Researcher: The target is the co-chaperone DjlA N-terminal domain-containing protein from Bacteroidales: MIQFTTYEKYAIVSVLTQIMNADGIVDPKEEEFMDNFFAEQDIKIADLENCRSMDELISQQIVMQMSVEKLKYVHSLFLSMAEVDGYLHPKEQAIINRLIKMAKMTKGISPYYSL

The starting binder is this nanobody, numbered sequentially along its chain: QWQLVESGGGLVQAGGSLRLSCTASGFTDGIIATGWYRQTAGNEREWVAFIFKEGNISYADSVEGRFTISRDNAKNTVYLQMNSLKPEDTAVYYCAAYRFDEESGTFTYYWGQGTPVTVSS

Predicted complex (target, then binder):
């Protein structure tokens, strides 16, 4: 099992929320996905205030700096949440693609290669 | 009390170099990242570079390859080496520290006063 630090967990939740809110409309299935992730990662209700208050730029930078192994997991997680209703919304896809592209560039990986 | 003091700004010609310093004094517990932002008149502050507590480094696209951030923990100082400077790098450069307080659950930016950098053509 991949081990995330406390503020890595906060950053993942923060970025998931940014993706989910990309068009200002939150799907109930996306909320259920988030609740399941909270349970899986042992994220308590007290932690949600920390996740909400975390700076969006910092949360993205924390994700981009993760190891390749962690980035593969997180990329799949972001896509799974965004596709939970069977449709990958263009605004959500754009955020995910930009973040992963930036993460590859930080590591010296061509944007045309997979993680 | 927390204080961040920048130095090293000035006037330089395009293609030149400058080294900025940011010395932290006071309480440093809970710092997640320290780094640099810059701001031109009438615009919001733009992120430049961070160095994280764990040592990981991240740069904005516009400066990667030209700027290098580093840290001397013994001196509580973070440096920004700026090479191959361009007129578009002209800005006030702010040192910033991002802190998490576990007791209150809050995240806070701490800012220096800024150091002006002018890059002439």
């Amino acid at each position: 099992m991949i081990q995330f630090t406390t503020y890595e967990k906060y950053a993942i939740v923060s970025v998931l929320t940014q993706i989910m809110n990309a068009d200002g409309i939150v799907d109930p299935k996306e909320e259920e996905f988030m609740d399941n992730f909270f349970a899986e990662q042992d994220i308590k209700i007290a932690d949600l205030e920390n996740c909400r208050s975390m700076d969006e730029l910092i949360s993205q930078q924390i994700v981009m700096q993760m190891s390749v192994e962690k980035l593969k997991y997180v990329h799949s997680l972001f896509l799974s949440m965004a596709e939970v209703d069977g449709y990958l919304h263009p605004k959500e896809q754009a955020i995910i693609n930009r973040l992963i592209k930036m993460a590859k560039m930080t590591k010296g990986i061509s944007p045309y290669y997979s993680l | 009390q927390w204080q961040l003091v920048e130095s090293g700004g000035g006037l330089v010609q395009a293609g030149g170099s400058l080294r900025l310093s940011c010395t932290a004094s006071g309480f440093t517990d809970g710092i997640i990242a320290t780094g640099w932002y810059r701001q031109t008149a009438g615009n919001e502050r733009e992120w430049v570079a961070f160095i994280f507590k764990e040592g990981n480094i991240s740069y904005a696209d516009s400066v990667e390859g030209r700027f290098t951030i580093s840290r001397d923990n013994a001196k509580n100082t973070v440096y920004l080496q700026m090479n191959s400077l361009k007129p578009e790098d002209t800005a006030v450069y702010y040192c910033a520290a991002y802190r998490f307080d576990e007791e209150s659950g809050t995240f806070t930016y701490y800012w220096g006063q800024g150091t002006p950098v002018t890059v002439s053509s």

Modeller: Every structure, gain, loss and neutral result here is computed, not measured.

Researcher: If S58N goes into the binder's CDR2, is the complex more or less stable?

Modeller: More stable, by prediction. Serine hydrogen-bonds to the target's helical Q61. Asparagine keeps that bond and also rests against Q61, perhaps through its longer reach. S58N joins the baseline.

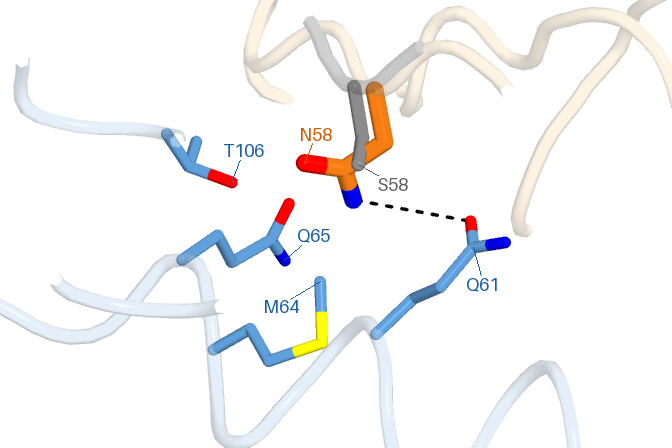
S58N near target Q61, M64, Q65 and T106, with the old side chain gray, the new one orange and target residues blue. Throughout, dashed lines are the polar contacts of just the one model drawn; the text counts only contacts that most of the models share.

Researcher: How do F50R in CDR2 and F107V in CDR3 together affect recognition?

Modeller: Predicted recognition suffers greatly, so the baseline stays. Binder F50 lies against target I58, and F107 against target N50, S53 and M54. The variant cannot be placed reliably, and this trial cannot separate the two substitutions.

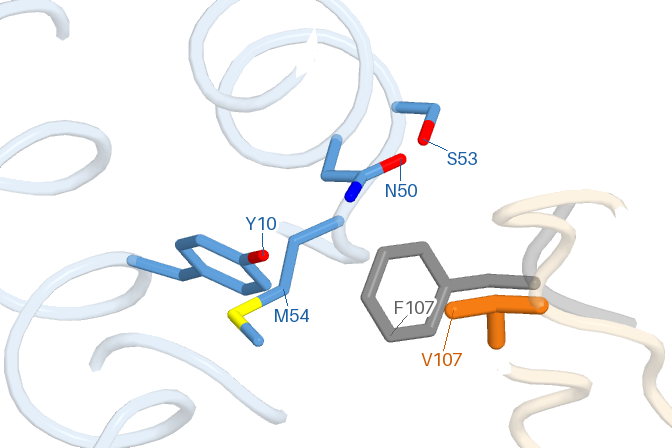
F107V laid onto the earlier design's pose, with target Y10, N50, S53 and M54.

Researcher: Is F107V alone deleterious to binding?

Modeller: Yes, severely so in the prediction, and it is dropped. Again no dependable arrangement emerges. Valine is probably too short to cover target N50, S53 and M54, where a helix gives way to a loop.

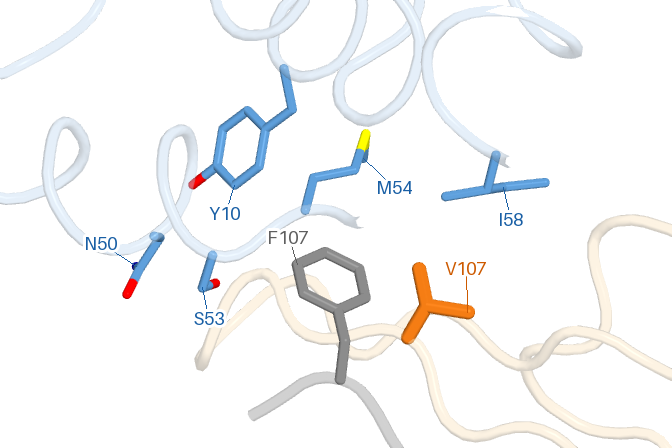
F107V with target Y10, N50, S53, M54 and I58.

Researcher: Is the variant with F52P in CDR2 and F107Y a weaker or stronger partner?

Modeller: Far weaker, the prediction suggests, with no trustworthy placement, so neither is kept. Binder F52 lies along target Q61, I58 and Q65. Proline removes that aromatic surface and constrains the backbone, while tyrosine adds a hydroxyl that may fit poorly at 107. Either could be responsible.

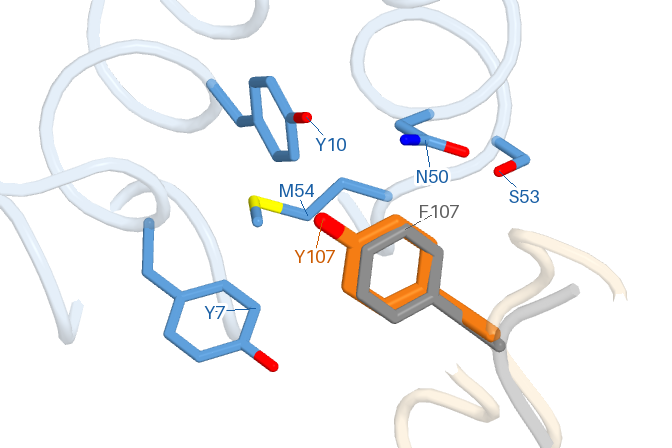
F107Y with target Y7, Y10, N50, S53 and M54.

Researcher: Would F50M make the complex more or less stable?

Modeller: About equally stable, as modelled. The ring's contact with target I58 goes, and methionine only grazes target Q61. Binder N56 and N58 gain hydrogen bonds to the target's backbone while binder Y98 loses one, so the changes may offset each other. F50 stays.

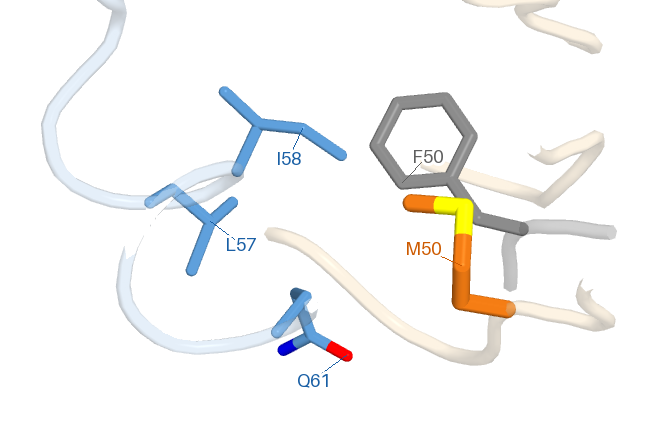
F50M with target L57, I58 and Q61.

Researcher: What does F52N do to recognition?

Modeller: Recognition is predicted to suffer badly, and F52 stays. The variant has no reliable docking position. A small amide presumably cannot replace the ring's broad contact with I58, Q61 and Q65 on the target helix.

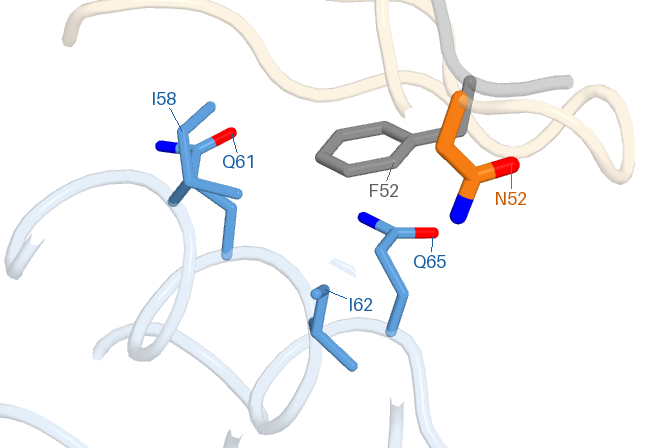
F52N with target I58, Q61, I62 and Q65.

Researcher: Is Y109H, in CDR3, deleterious?

Modeller: No, it is computed to be neutral. Tyrosine touches and hydrogen-bonds to D55 in the target's loop, whereas histidine makes no lasting contact. The binder shifts, and its framework W47 meets target M64 while its N56 and N58 bond to the target's backbone, which may compensate. The baseline is unchanged.

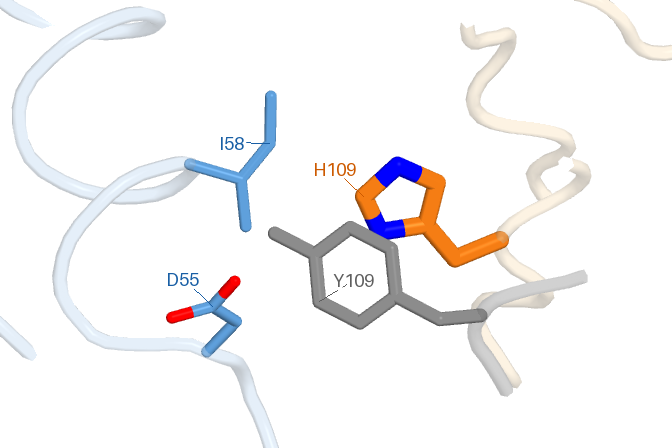
Y109H with target D55 and I58.

Researcher: Is the Y109R variant a weaker or stronger partner?

Modeller: Stronger, it appears from the prediction. Arginine replaces tyrosine's hydrogen bond with a salt bridge to target D55, and that charge pairing plausibly explains the gain. Other contacts move too: binder Y37 reaches target L57, while binder F100 and F107 leave target N50. Y109R joins the baseline.

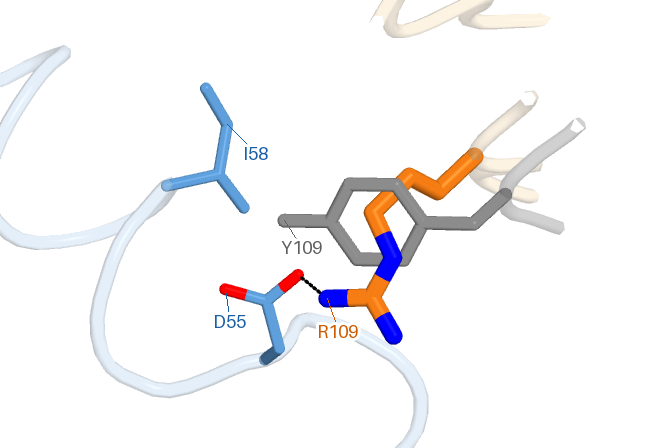
Y109R with target D55 and I58.

Researcher: If N58S restores the original serine, is the complex more or less stable?

Modeller: About equally stable, by computation. Serine still hydrogen-bonds to target Q61, but lacks asparagine's bond to that residue's backbone and its contact with target M64. Asparagine's earlier advantage may therefore depend on the surrounding sequence. The baseline keeps N58.

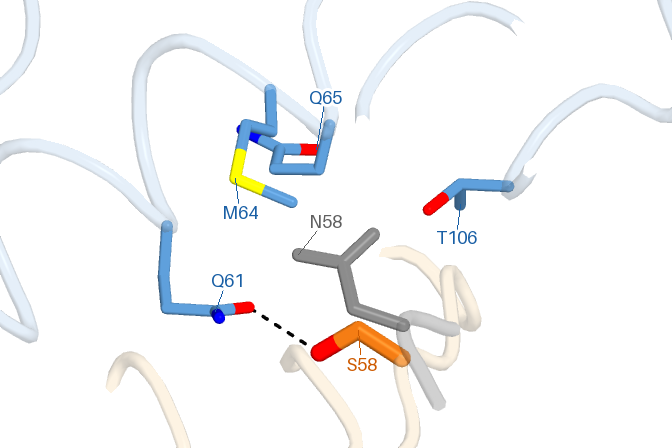
N58S with target Q61, M64, Q65 and T106.

Researcher: How does recognition respond to S104L with R109H, both in CDR3?

Modeller: It suffers sharply in the prediction, and both are discarded. In the baseline, binder S104 bonds through its backbone to target N50, and binder R109 pairs with target D55. Mostly uncharged histidine would probably lose that salt bridge, but there is no credible structure to check, and leucine may contribute.

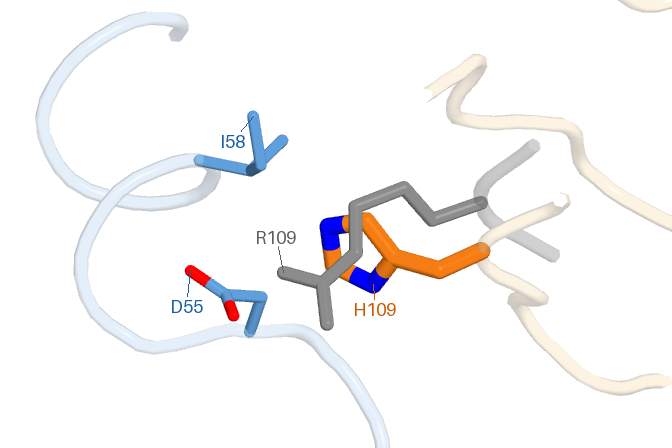
R109H with target D55 and I58.

Researcher: Is the CDR3 pair F100Q and E102Y deleterious?

Modeller: Yes, it is predicted to be highly deleterious, and neither carries forward. Binder F100 covers the target's helical T6, Y7 and Y10, while binder E102 only brushes T6. Losing the ring is a plausible cause, but it is not tested alone, and the variant's placement is uncertain.

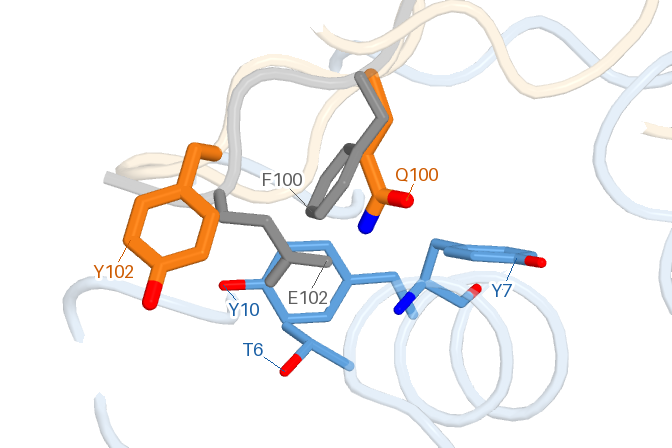
F100Q and E102Y laid onto the earlier design's pose, with target T6, Y7 and Y10.

Researcher: Does F50Y make a weaker or stronger partner?

Modeller: Weaker, as modelled, so F50 remains. In this baseline, phenylalanine touches target L57 and Q61. Tyrosine trades L57 for target I58, and binder F107 loses target I62. Since methionine is tolerated in an earlier trial, the difficulty may be a hydroxyl beside these hydrophobic residues.

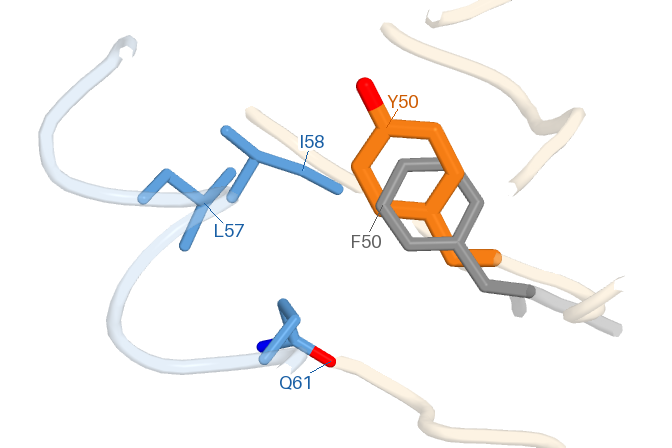
F50Y with target L57, I58 and Q61.

Researcher: With A33I in CDR1 and G105K in CDR3, is the complex more or less stable?

Modeller: More stable, by prediction. Isoleucine settles against target I58, which alanine hardly reaches. Lysine lies against target Y10 and bonds through its backbone to target N50, both only skimmed by glycine, although binder S104 loses its own bond to N50. The larger residues may fill spare room, but neither can take sole credit. Both enter the baseline.

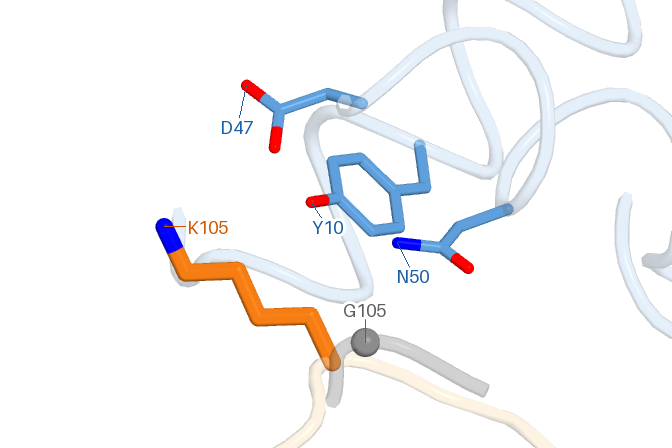
G105K with target Y10, D47 and N50.

Researcher: What is the effect of F52S on recognition?

Modeller: Predicted recognition suffers, and F52 is retained. Serine hydrogen-bonds to target Q65 but gives up the ring's packing across target Q61, I62 and Q65. Binder I33 also loses target I58. As with asparagine, a small polar group seems a poor substitute here.

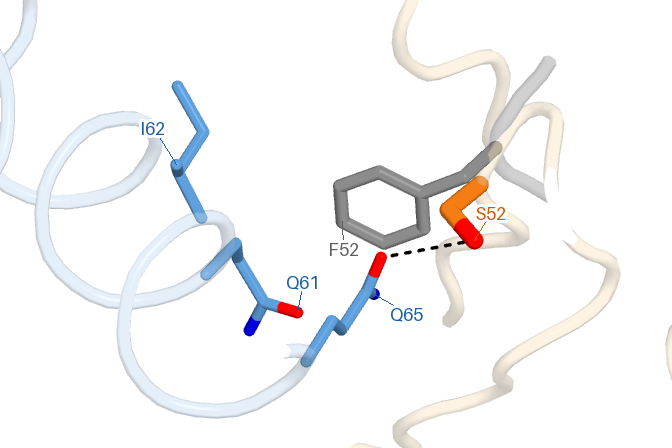
F52S with target Q61, I62 and Q65.

Researcher: Is E54N, in CDR2, deleterious?

Modeller: No, it is predicted to be advantageous. Glutamate hydrogen-bonds to target Y7, whereas asparagine bonds to target Q65. CDR3 also adjusts: its E102 bonds to target T6, its K105 meets target D47, and its F107 takes over from K105 in bonding to target N50, backbone to backbone, while leaving target Y7 and Y10. The gain may reflect the amide pairing or this wider rearrangement. E54N joins the baseline.

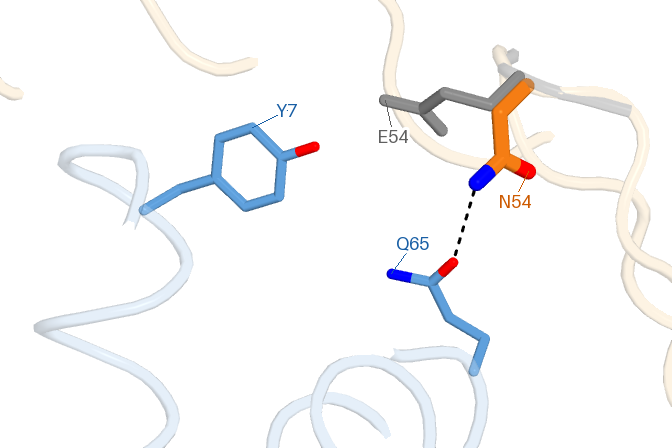
E54N with target Y7 and Q65.

Researcher: Is the CDR3 variant T108S a weaker or stronger partner?

Modeller: Apparently neither, in the prediction. Both side chains only skim S53 in the target's loop, so threonine's methyl group seems to matter little. T108 stays.

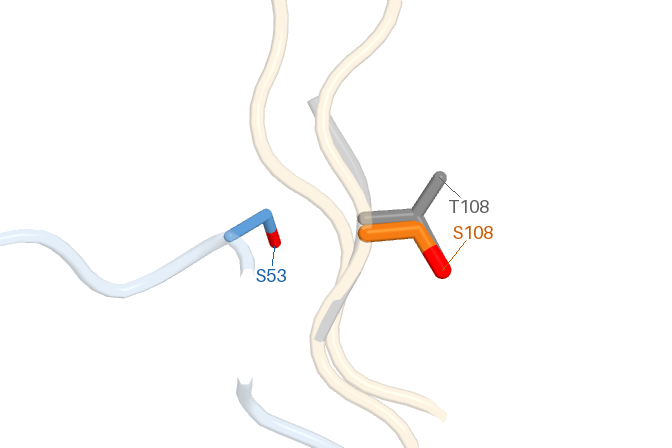
T108S with target S53.

Researcher: Would I57L in CDR2 leave the complex more or less stable?

Modeller: About equally stable, as computed. Isoleucine scarcely reaches target T106 and leucine has no consistent contact, so there is probably little to lose. I57 stays.

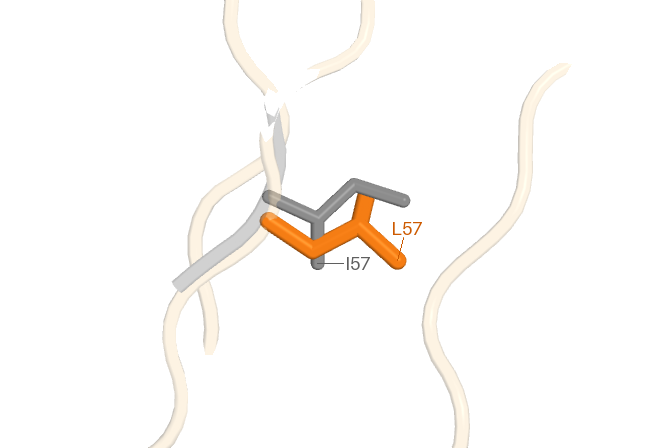
I57L, with no target residue close enough to be drawn.

Researcher: Which design comes out best overall?

Modeller: The one carrying A33I, E54N, S58N, G105K and Y109R. It is predicted to be far better than the start, with a confidently modelled interface: QWQLVESGGGLVQAGGSLRLSCTASGFTDGIIITGWYRQTAGNEREWVAFIFKNGNINYADSVEGRFTISRDNAKNTVYLQMNSLKPEDTAVYYCAAYRFDEESKTFTRYWGQGTPVTVSS

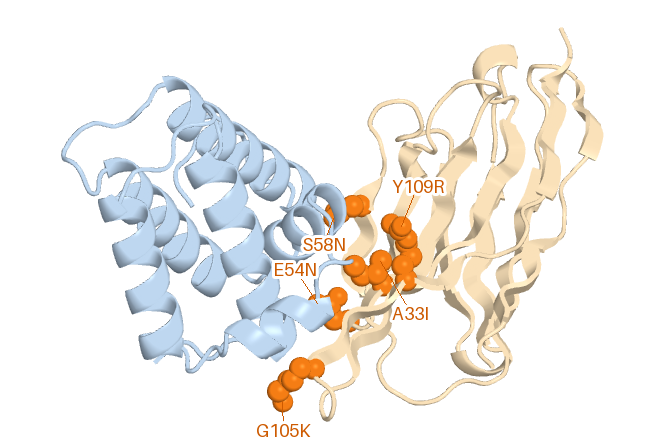
The whole final complex, with the target pale blue, the binder pale orange and side chains that differ from the start as orange spheres.

Researcher: What does this target want from a binder?

Modeller: The predictions favor a hydrophobic, largely aromatic core. The best evidence is for binder F107, against target C51, S53, M54, I58 and I62, and binder F52, along target Q61 and Q65. Binder F100 covers target T6, Y7 and Y10, though its role is never isolated. Nonpolar residues at binder positions 33 and 50 appear to suit the patch around target L57 and I58.

Around that core, they favor arginine at binder position 109 opposite target D55, asparagine at 54 for target Q65, and a small hydrogen-bonding residue at 58 for target Q61. Binder K105 is supported only together with I33, and positions 57 and 108 tolerate conservative substitutions.

They disfavor shrinking binder F107 to valine, replacing F52 with a small polar residue, and adding a hydroxyl to F50.